Designing an antibody Fv against a bacterial DUF4258 protein

A histidine in a loop, just ahead of a helix carrying a second histidine and a pair of arginines, marked this site on a bacterial DUF4258 domain-containing protein. Neighbouring strands offered both hydrophobic and charged side chains, and another loop presented a tyrosine.

Target sequence: MKWAVIFHPHAQMRMRERGAEEDEVRATIEQGEQFPATYGRTGFRRNFSFGRHRRGSFYETKQVEAYAEPQGEDWLVVTVVTRFF

Starting Fv: VH: DVQLQESGPSLVKPSQTLSLTCSVTGDSVSSGDWSWIRKFPGNRLEYMGYVFDDGTTNYNPSLKSRISITRDTSKNQYYLDLNSVTTEDTATYYCANYFLEYWGQGTLVTVSA VL: DIVLTQSPATLSVTPGNSVSLSCRASQSVQRFLHWYQQKSHESPRLLIKAASTLVSGIPSRFSGSGSGTDFTLSINSVETEDFGMYFCQQDYAPPHTFGGGTKLEIK

Predicted starting complex, target first:
Amino acid sequence: MKWAVIFHPHAQMRMRERGAEEDEVRATIEQGEQFPATYGRTGFRRNFSFGRHRRGSFYETKQVEAYAEPQGEDWLVVTVVTRFF
Amino acid sequence: DVQLQESGPSLVKPSQTLSLTCSVTGDSVSSGDWSWIRKFPGNRLEYMGYVFDDGTTNYNPSLKSRISITRDTSKNQYYLDLNSVTTEDTATYYCANYFLEYWGQGTLVTVSA
Amino acid sequence: DIVLTQSPATLSVTPGNSVSLSCRASQSVQRFLHWYQQKSHESPRLLIKAASTLVSGIPSRFSGSGSGTDFTLSINSVETEDFGMYFCQQDYAPPHTFGGGTKLEIK
Repeated sequence: MKWAVIFHPHAQMRMRERGAEEDEVRATIEQGEQFPATYGRTGFRRNFSFGRHRRGSFYETKQVEAYAEPQGEDWLVVTVVTRFF
Repeated sequence: DVQLQESGPSLVKPSQTLSLTCSVTGDSVSSGDWSWIRKFPGNRLEYMGYVFDDGTTNYNPSLKSRISITRDTSKNQYYLDLNSVTTEDTATYYCANYFLEYWGQGTLVTVSA
Repeated sequence: DIVLTQSPATLSVTPGNSVSLSCRASQSVQRFLHWYQQKSHESPRLLIKAASTLVSGIPSRFSGSGSGTDFTLSINSVETEDFGMYFCQQDYAPPHTFGGGTKLEIK
């Protein structure tokens, strides 16, 4: 792999709060749908099987969105969003 | 593109609450993270705090007992309330997104009897 | 709090010459140090993010370097439009903090 995923402290905090794992974010950037995002960033989106309870509710799917910008040959992830459904 | 605009009074009396509004266009307050910053006379900048897209906040500990940042997503606005002001709170107040990439024009608030 | 110390406080320069502005952090902020310009009666303008990434639309005469605790903003061949205040800012750890600024003025 020629590039790395780097996490801004903001992204790490949002990942903890929103239940996103580093491996999920890496997979989202590697294999997910890429789209242009606000502030000149690149967005990445991918769905994952979840099939568990979160905060008292059951969900089949976790969607991860990562918003990143280039840093040299790498990606700097500045924030992460999740949805459960 | 994203624009932010502060509004509110320019003069506040000591012991009162300073209340400011940030109006956002080109992005949704409900899906972003937003900040308040102030610049004192003498060019000292202070990061005051932020509000996240889920409504949770983080405040500079120096202001925690006096500061409140709230939102009205139906108006696409977020707000600063600073209680019990003194003349030392005289500053230019800015709203900005969390990463401080886009700033409002700034509004000077003078605290004077 | 992470203290950012900028030096010099004031820097007088003749247009066409090059300058370097220093920002030192009291503890490591890794690469999460950002540079802003503020001209009179204007809002701050982001120049460099994450130590060395030039923001789109900022002239290439601006560059940034450093990591950890020592950071430099360089302006190659200063132009008259560059005079004003320069601030560094860290968002590595709350509370986020700014440096005290360097005033760049015409000699």

All structures and outcomes here were computed, so they are predictions of binding rather than measurements. Residues are numbered sequentially along each chain, not by an antibody convention. Binder residues are labelled VH or VL. Each round mutated the template, meaning the best design up to that point.

Round 1. VH E101Y replaced a CDR-H3 glutamate that formed a salt bridge with target R41 while lying near the like-charged target E69. The mutation was predicted to be very harmful, and the template was kept. The variant could not be placed on the target with confidence. Pairing with the arginine probably outweighed any repulsion from the nearby acid, though the bulk of tyrosine may also have mattered.

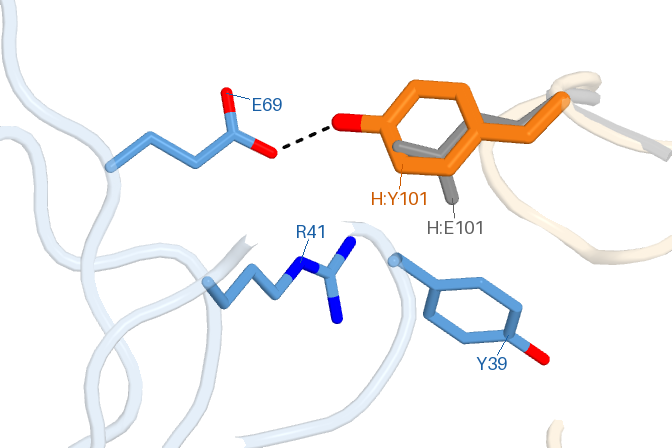
VH E101Y beside target Y39, R41 and E69, with the old side chain gray, the new one orange and target residues blue. The close-ups each come from a single predicted structure, whose polar contacts are dashed; some don't hold up in repeat predictions, and the text doesn't count them.

Round 2. VH D33T changed the CDR-H1 aspartate that hydrogen-bonded to target H10. This was expected to reduce affinity sharply and was dropped. No reliable binding arrangement emerged. Threonine can also hydrogen-bond, but it is uncharged and has less reach, so it plausibly made a poor partner for the histidine.

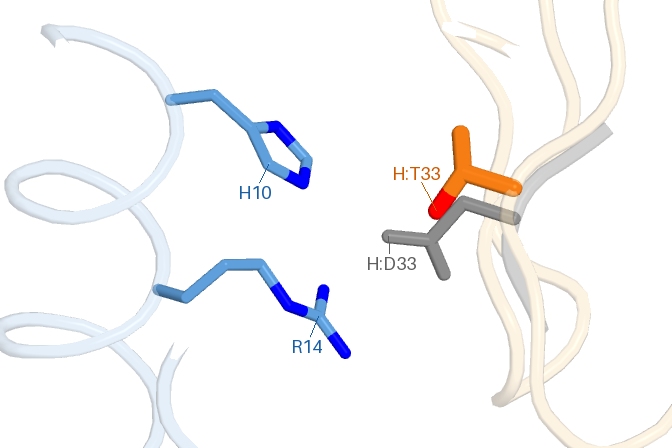
VH D33T with target H10 and R14.

Round 3. VL A50Q lengthened a CDR-L2 alanine that only grazed target Q71 and L76. It was predicted to stabilize the complex, and the variant became the template. The glutamine packed against both of those strand residues. It likely filled space that alanine had left open, while its polar tip suited a partly polar surface.

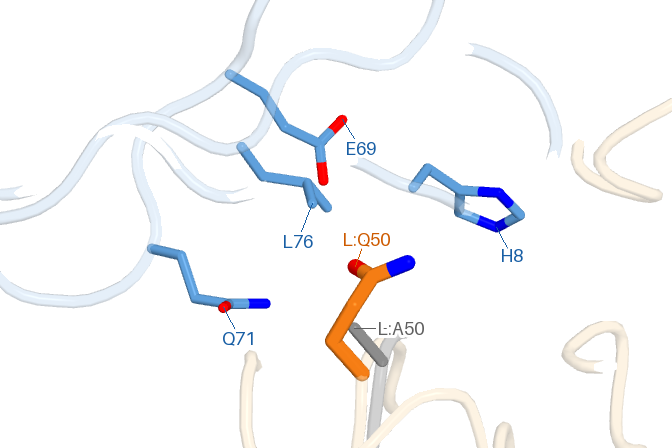
VL A50Q with target H8, E69, Q71 and L76.

Round 4. VH F52Y/N97I/F99R came with VL D91S. VH F52 had rested on target H10, M13 and R14, and VH N97 had brushed target Y39. VH F99 had packed against target H8, H10 and V78, while VL D91 had lain against target H8 and hydrogen-bonded to it. The combination was expected to hurt badly and was discarded. Its position on the target was uncertain. Altering both partners of target H8 was a plausible cause, but no single mutation could be blamed.

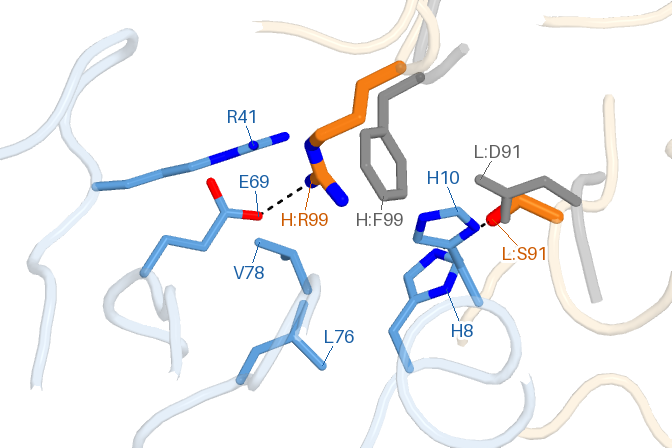
VH F99R and VL D91S near target H8, H10, R41 and V78.

Round 5. VH F99A and VL Q50A removed the ring lying on target H8, H10 and V78 and reversed the glutamine contact with target Q71 and L76. The pair was predicted to destabilize the complex greatly, so the template stood. There was no dependable structure to inspect. Alanine at VL 50 had been compatible with a modelled interface in the starting design, which cast more suspicion on the missing ring.

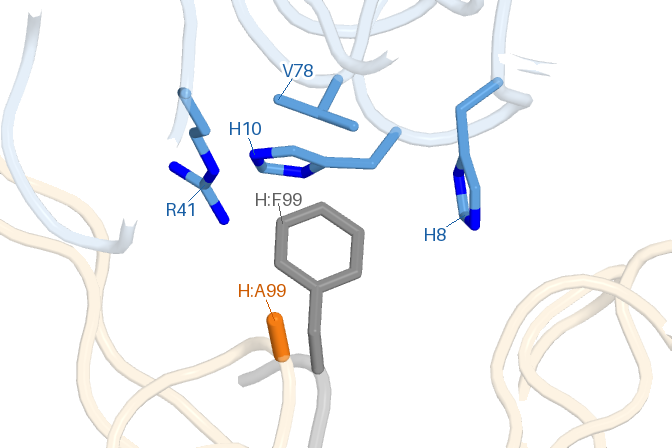
VH F99A with target H8, H10, R41 and V78.

Round 6. VH F99G, on its own, took away the side chain that contacted target H8, H10 and V78. A large reduction in affinity was expected, and the mutation was rejected. Glycine made no lasting contact. VH N97 settled against target Y39 and VH Y98 gained a hydrogen bond to target H10, while VH D27 stopped packing on target Y39. These adjustments apparently could not replace the surface buried by phenylalanine, and glycine may also have loosened the loop.

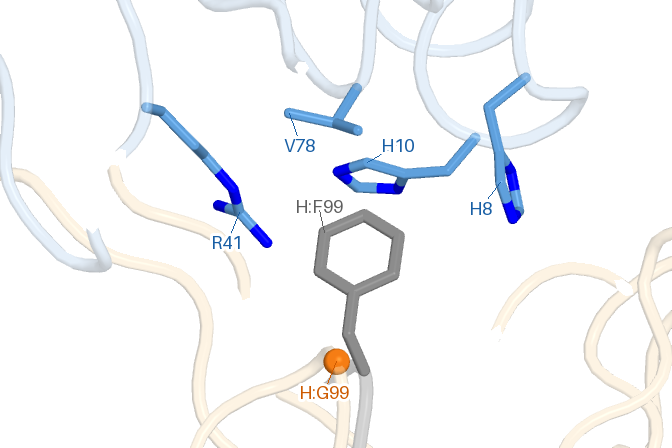
VH F99G with target H8, H10, R41 and V78.

Round 7. VH E101W and VL D91S replaced the acids paired with target R41 and H8, respectively. Together they were predicted to be highly harmful and were not kept. No convincing complex was obtained. The result echoed round 1, where an aromatic also displaced the glutamate, so it said little about the serine itself.

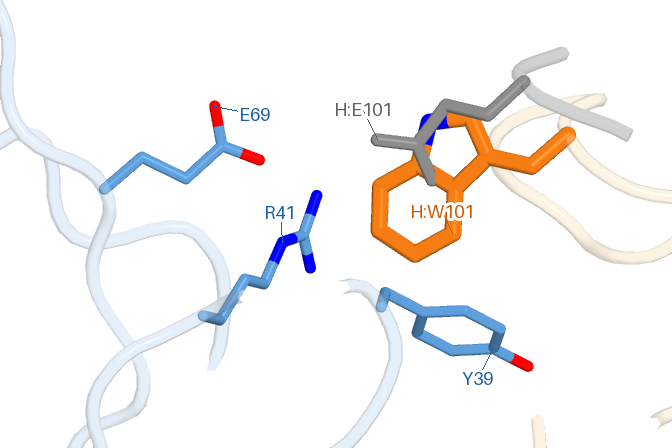
VH E101W with target Y39, R41 and E69.

Round 8. VH D27T/N97S altered residues around target Y39. The aspartate had hydrogen-bonded to it and packed against it, whereas the asparagine had made only glancing contact. This was expected to hurt, and the template was unchanged. Threonine lost hold of the tyrosine, serine still just grazed it, and VH V2 no longer packed there. A looser grip on this target loop was the likely cost.

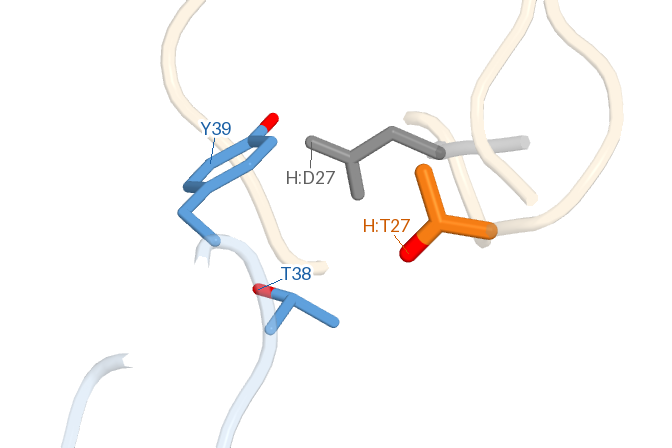
VH D27T with target T38 and Y39.

Round 9. VH Y98D/F99A/L100A was combined with VL D91N. VH Y98 had packed on target H10, VH F99 on target H8, H10 and V78, and VL D91 had bonded to target H8. VH L100 had no consistent contact. Severe destabilization of the complex was predicted, and the set was abandoned. The variant had no trustworthy placement. Losing the phenylalanine might have sufficed, given round 6, leaving the other mutations hard to judge.

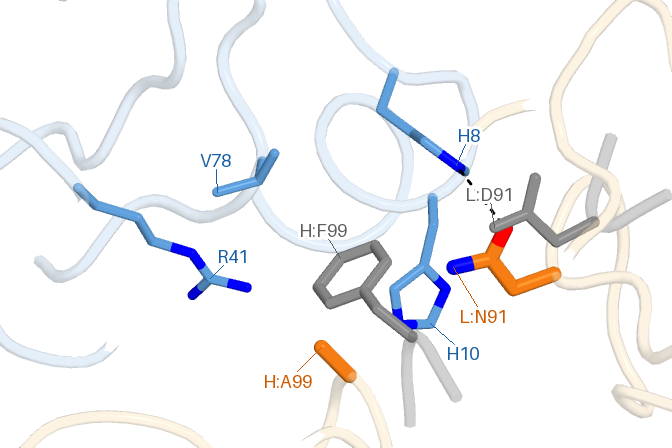
VH F99A and VL D91N with target H8, H10, R41 and V78.

Round 10. VH F52S/Y98F shrank the CDR-H2 ring that rested on target H10, M13 and R14 and removed the hydroxyl from the CDR-H3 ring on target H10. The pair was expected to enhance affinity and entered the template. VH S52 hydrogen-bonded to target R14, and VH F98 kept the packing on target H10. The salt bridge to target R14 passed from VH D53 to VH D33, and VH N97 packed on target Y39. The small serine may have made room for a better polar network around the arginine, although neither mutation was tested alone.

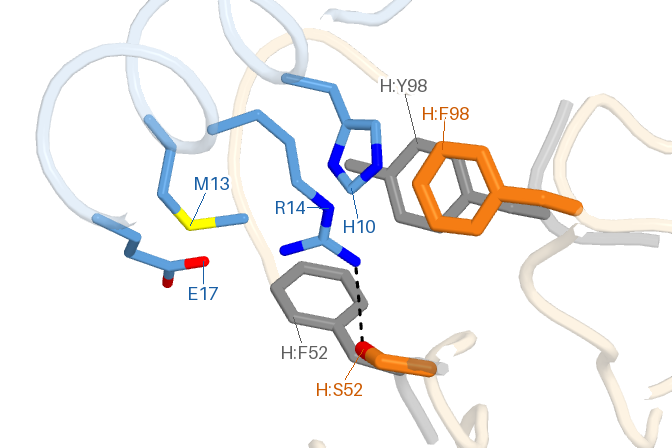
VH F52S/Y98F with target H10, M13, R14 and E17.

Round 11. VH D33E/F99G extended the acid that now engaged target H10 and R14 and removed the ring against target H8, H10 and V78. The variant was predicted to be harmful and was set aside. Glutamate kept both interactions and added packing on target H10, and VH D53 and D54 formed salt bridges with target R14. Glycine again made no stable contact. The extra ion pairs seemingly did not make up for the absent ring.

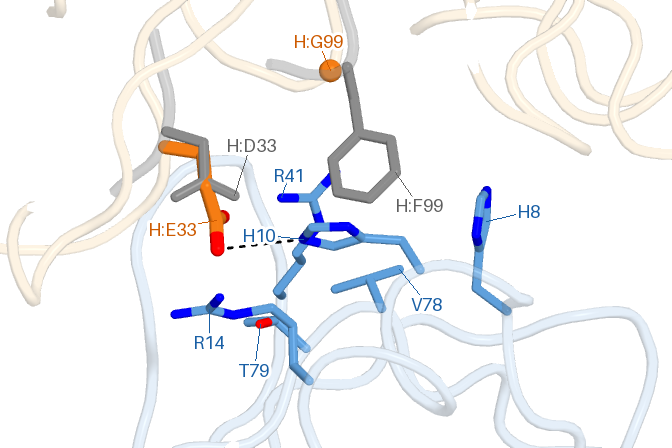
VH D33E/F99G with target H8, H10, R14 and V78.

Round 12. VH S52R/F99K was joined by VL Q50T/D91L. The old residues had supplied, in order, a hydrogen bond to target R14, packing around target H8, H10 and V78, packing on target Q71 and L76, and a hydrogen bond to target H8. These mutations were expected to hurt greatly, and none was retained. No credible docking was found. New positive charges near target R14 and R41 may have been repelled, but too much changed to separate the causes.

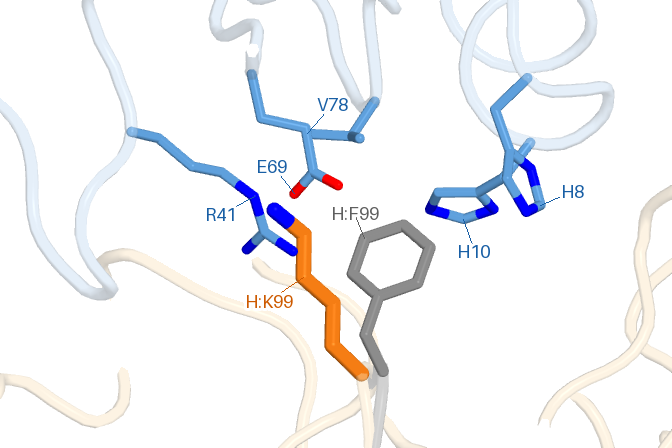
VH F99K with target H8, H10, R41, E69 and V78, shown with the variant laid onto the earlier design's pose.

Round 13. VH D53K reversed the charge of a CDR-H2 residue that formed a salt bridge with target R18. It was predicted to destabilize the complex, so the aspartate stayed. Lysine only skimmed target R14, R18, T79 and V81, and VH D54 ended up near the like-charged target E17. An acid probably suited this arginine-rich face of the helix better than a base.

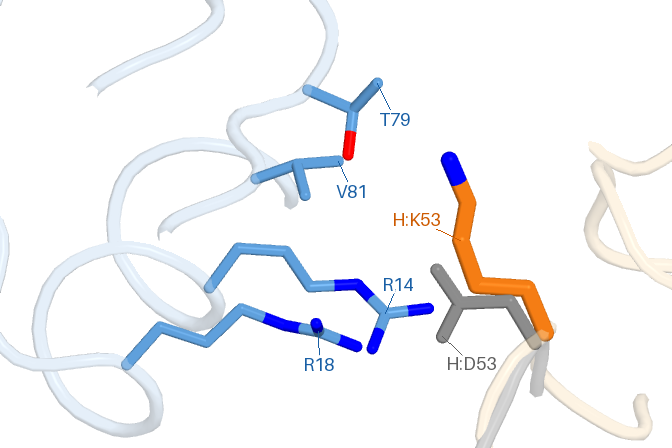
VH D53K with target R14, R18, T79 and V81.

Round 14. VH G32S accompanied VL Y92N/P94L/H96Y in CDR-L3. Only VL Y92 had made a steady contact, against target P9. The set was predicted to be helpful and became the template. All the new contacts were light: VH S32 with target Y39, VL N92 with target P9, VL L94 with target M13 and VL Y96 with target H10. They did not clearly explain the gain, and no mutation could be singled out.

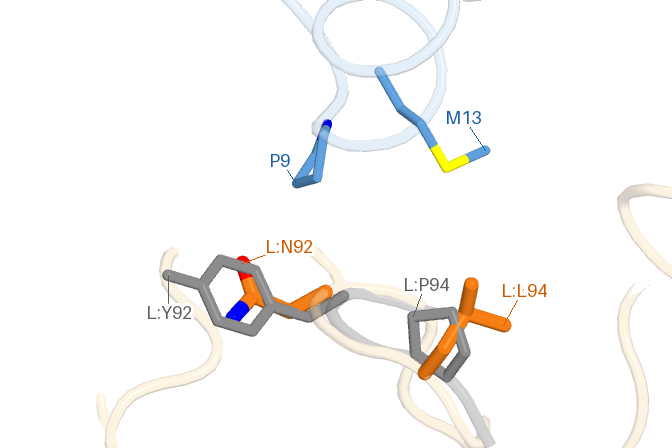
VL Y92N/P94L with target P9 and M13.

Round 15. VH F98L/E101D was paired with VL F32L/D91E. VH F98 had packed on target H10 and VH E101 had paired with target R41. VL F32, in CDR-L1, had covered target H8, P9 and L76, and VL D91 had bonded to target H8. Affinity was expected to fall steeply, and the template was retained. VH L98 and VL E91 preserved their contacts, but the shorter VH D101 hardly reached target R41. VL L32 lost target L76, as did VL Q50, which instead hydrogen-bonded to target E69 and Q71. Even conservative swaps thus seemed to cost a salt bridge and hydrophobic cover.

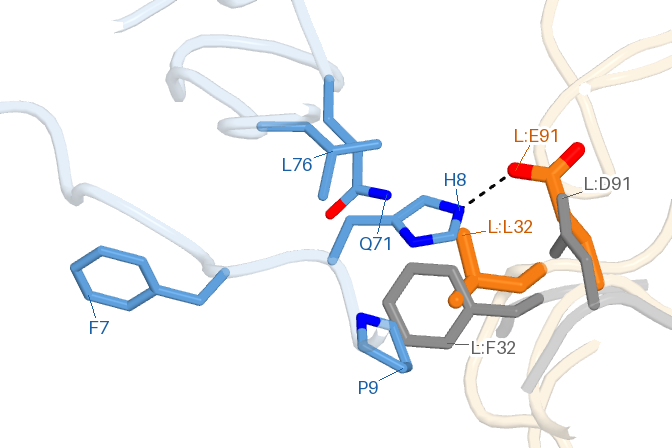
VL F32L/D91E with target F7, H8, P9, Q71 and L76.

Round 16. VL F32V/K49N changed the ring on target H8, P9 and L76, along with a framework lysine that formed a salt bridge with target E69 and sat near target R41. The pair was predicted to be strongly harmful and was rejected. Valine reached only target H8, while asparagine hydrogen-bonded to target E69. Reduced packing and the lost ion pair could both have contributed.

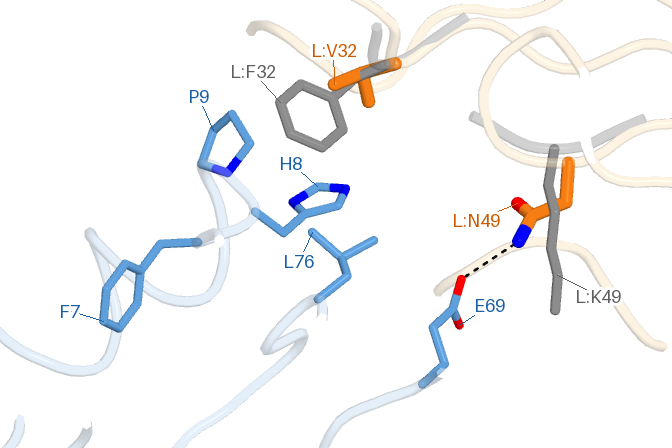
VL F32V/K49N with target H8, P9, E69 and L76.

Round 17. VH Y50L and VL F32Q replaced a tyrosine that lightly touched target H10, M13 and R14 and the phenylalanine on target H8, P9 and L76. This was expected to hurt severely and was not adopted. The binding geometry was left unresolved. Glutamine probably covered the proline and leucine poorly, consistent with the preceding two rounds, although VL F32 was never mutated alone.

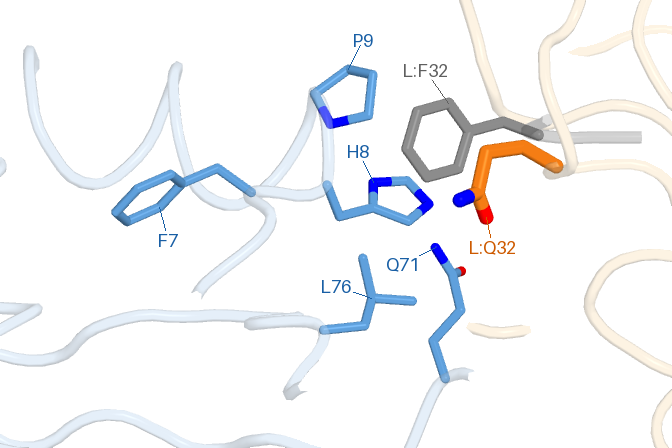
VL F32Q with target F7, H8, P9, Q71 and L76.

The best design overall came from round 14 and carried VH G32S/F52S/Y98F with VL A50Q/Y92N/P94L/H96Y. Its interface was modelled with confidence, and it was predicted to bind far better than the starting Fv.

Final Fv: VH: DVQLQESGPSLVKPSQTLSLTCSVTGDSVSSSDWSWIRKFPGNRLEYMGYVSDDGTTNYNPSLKSRISITRDTSKNQYYLDLNSVTTEDTATYYCANFFLEYWGQGTLVTVSA VL: DIVLTQSPATLSVTPGNSVSLSCRASQSVQRFLHWYQQKSHESPRLLIKQASTLVSGIPSRFSGSGSGTDFTLSINSVETEDFGMYFCQQDNALPYTFGGGTKLEIK

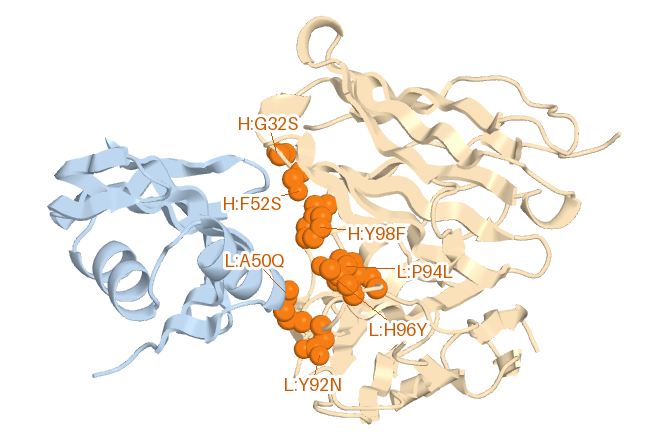
The whole final complex, with the target pale blue, the binder pale orange and side chains that differ from the start as orange spheres.

The predictions favored aromatic packing around target H8, with VH F99 also reaching target V78 and, on less direct evidence, VL F32 covering target P9 and L76. VL D91 hydrogen-bonded to that histidine, though it too was never tested alone, and glutamine at VL 50 added packing on target Q71 and L76. Along the helix, they favored a ring at VH 98 against target H10, an acid at VH 33 for target H10 and R14, a small polar residue at VH 52, and an acid at VH 53 facing target R18. Elsewhere, the preferred designs kept VH E101 on target R41, VL K49 on target E69 and VH D27 on target Y39. The changes to avoid were shrinking the rings at VH 99 and VL 32, replacing the paired acids with neutral side chains, and bringing positive charge toward the target's arginines.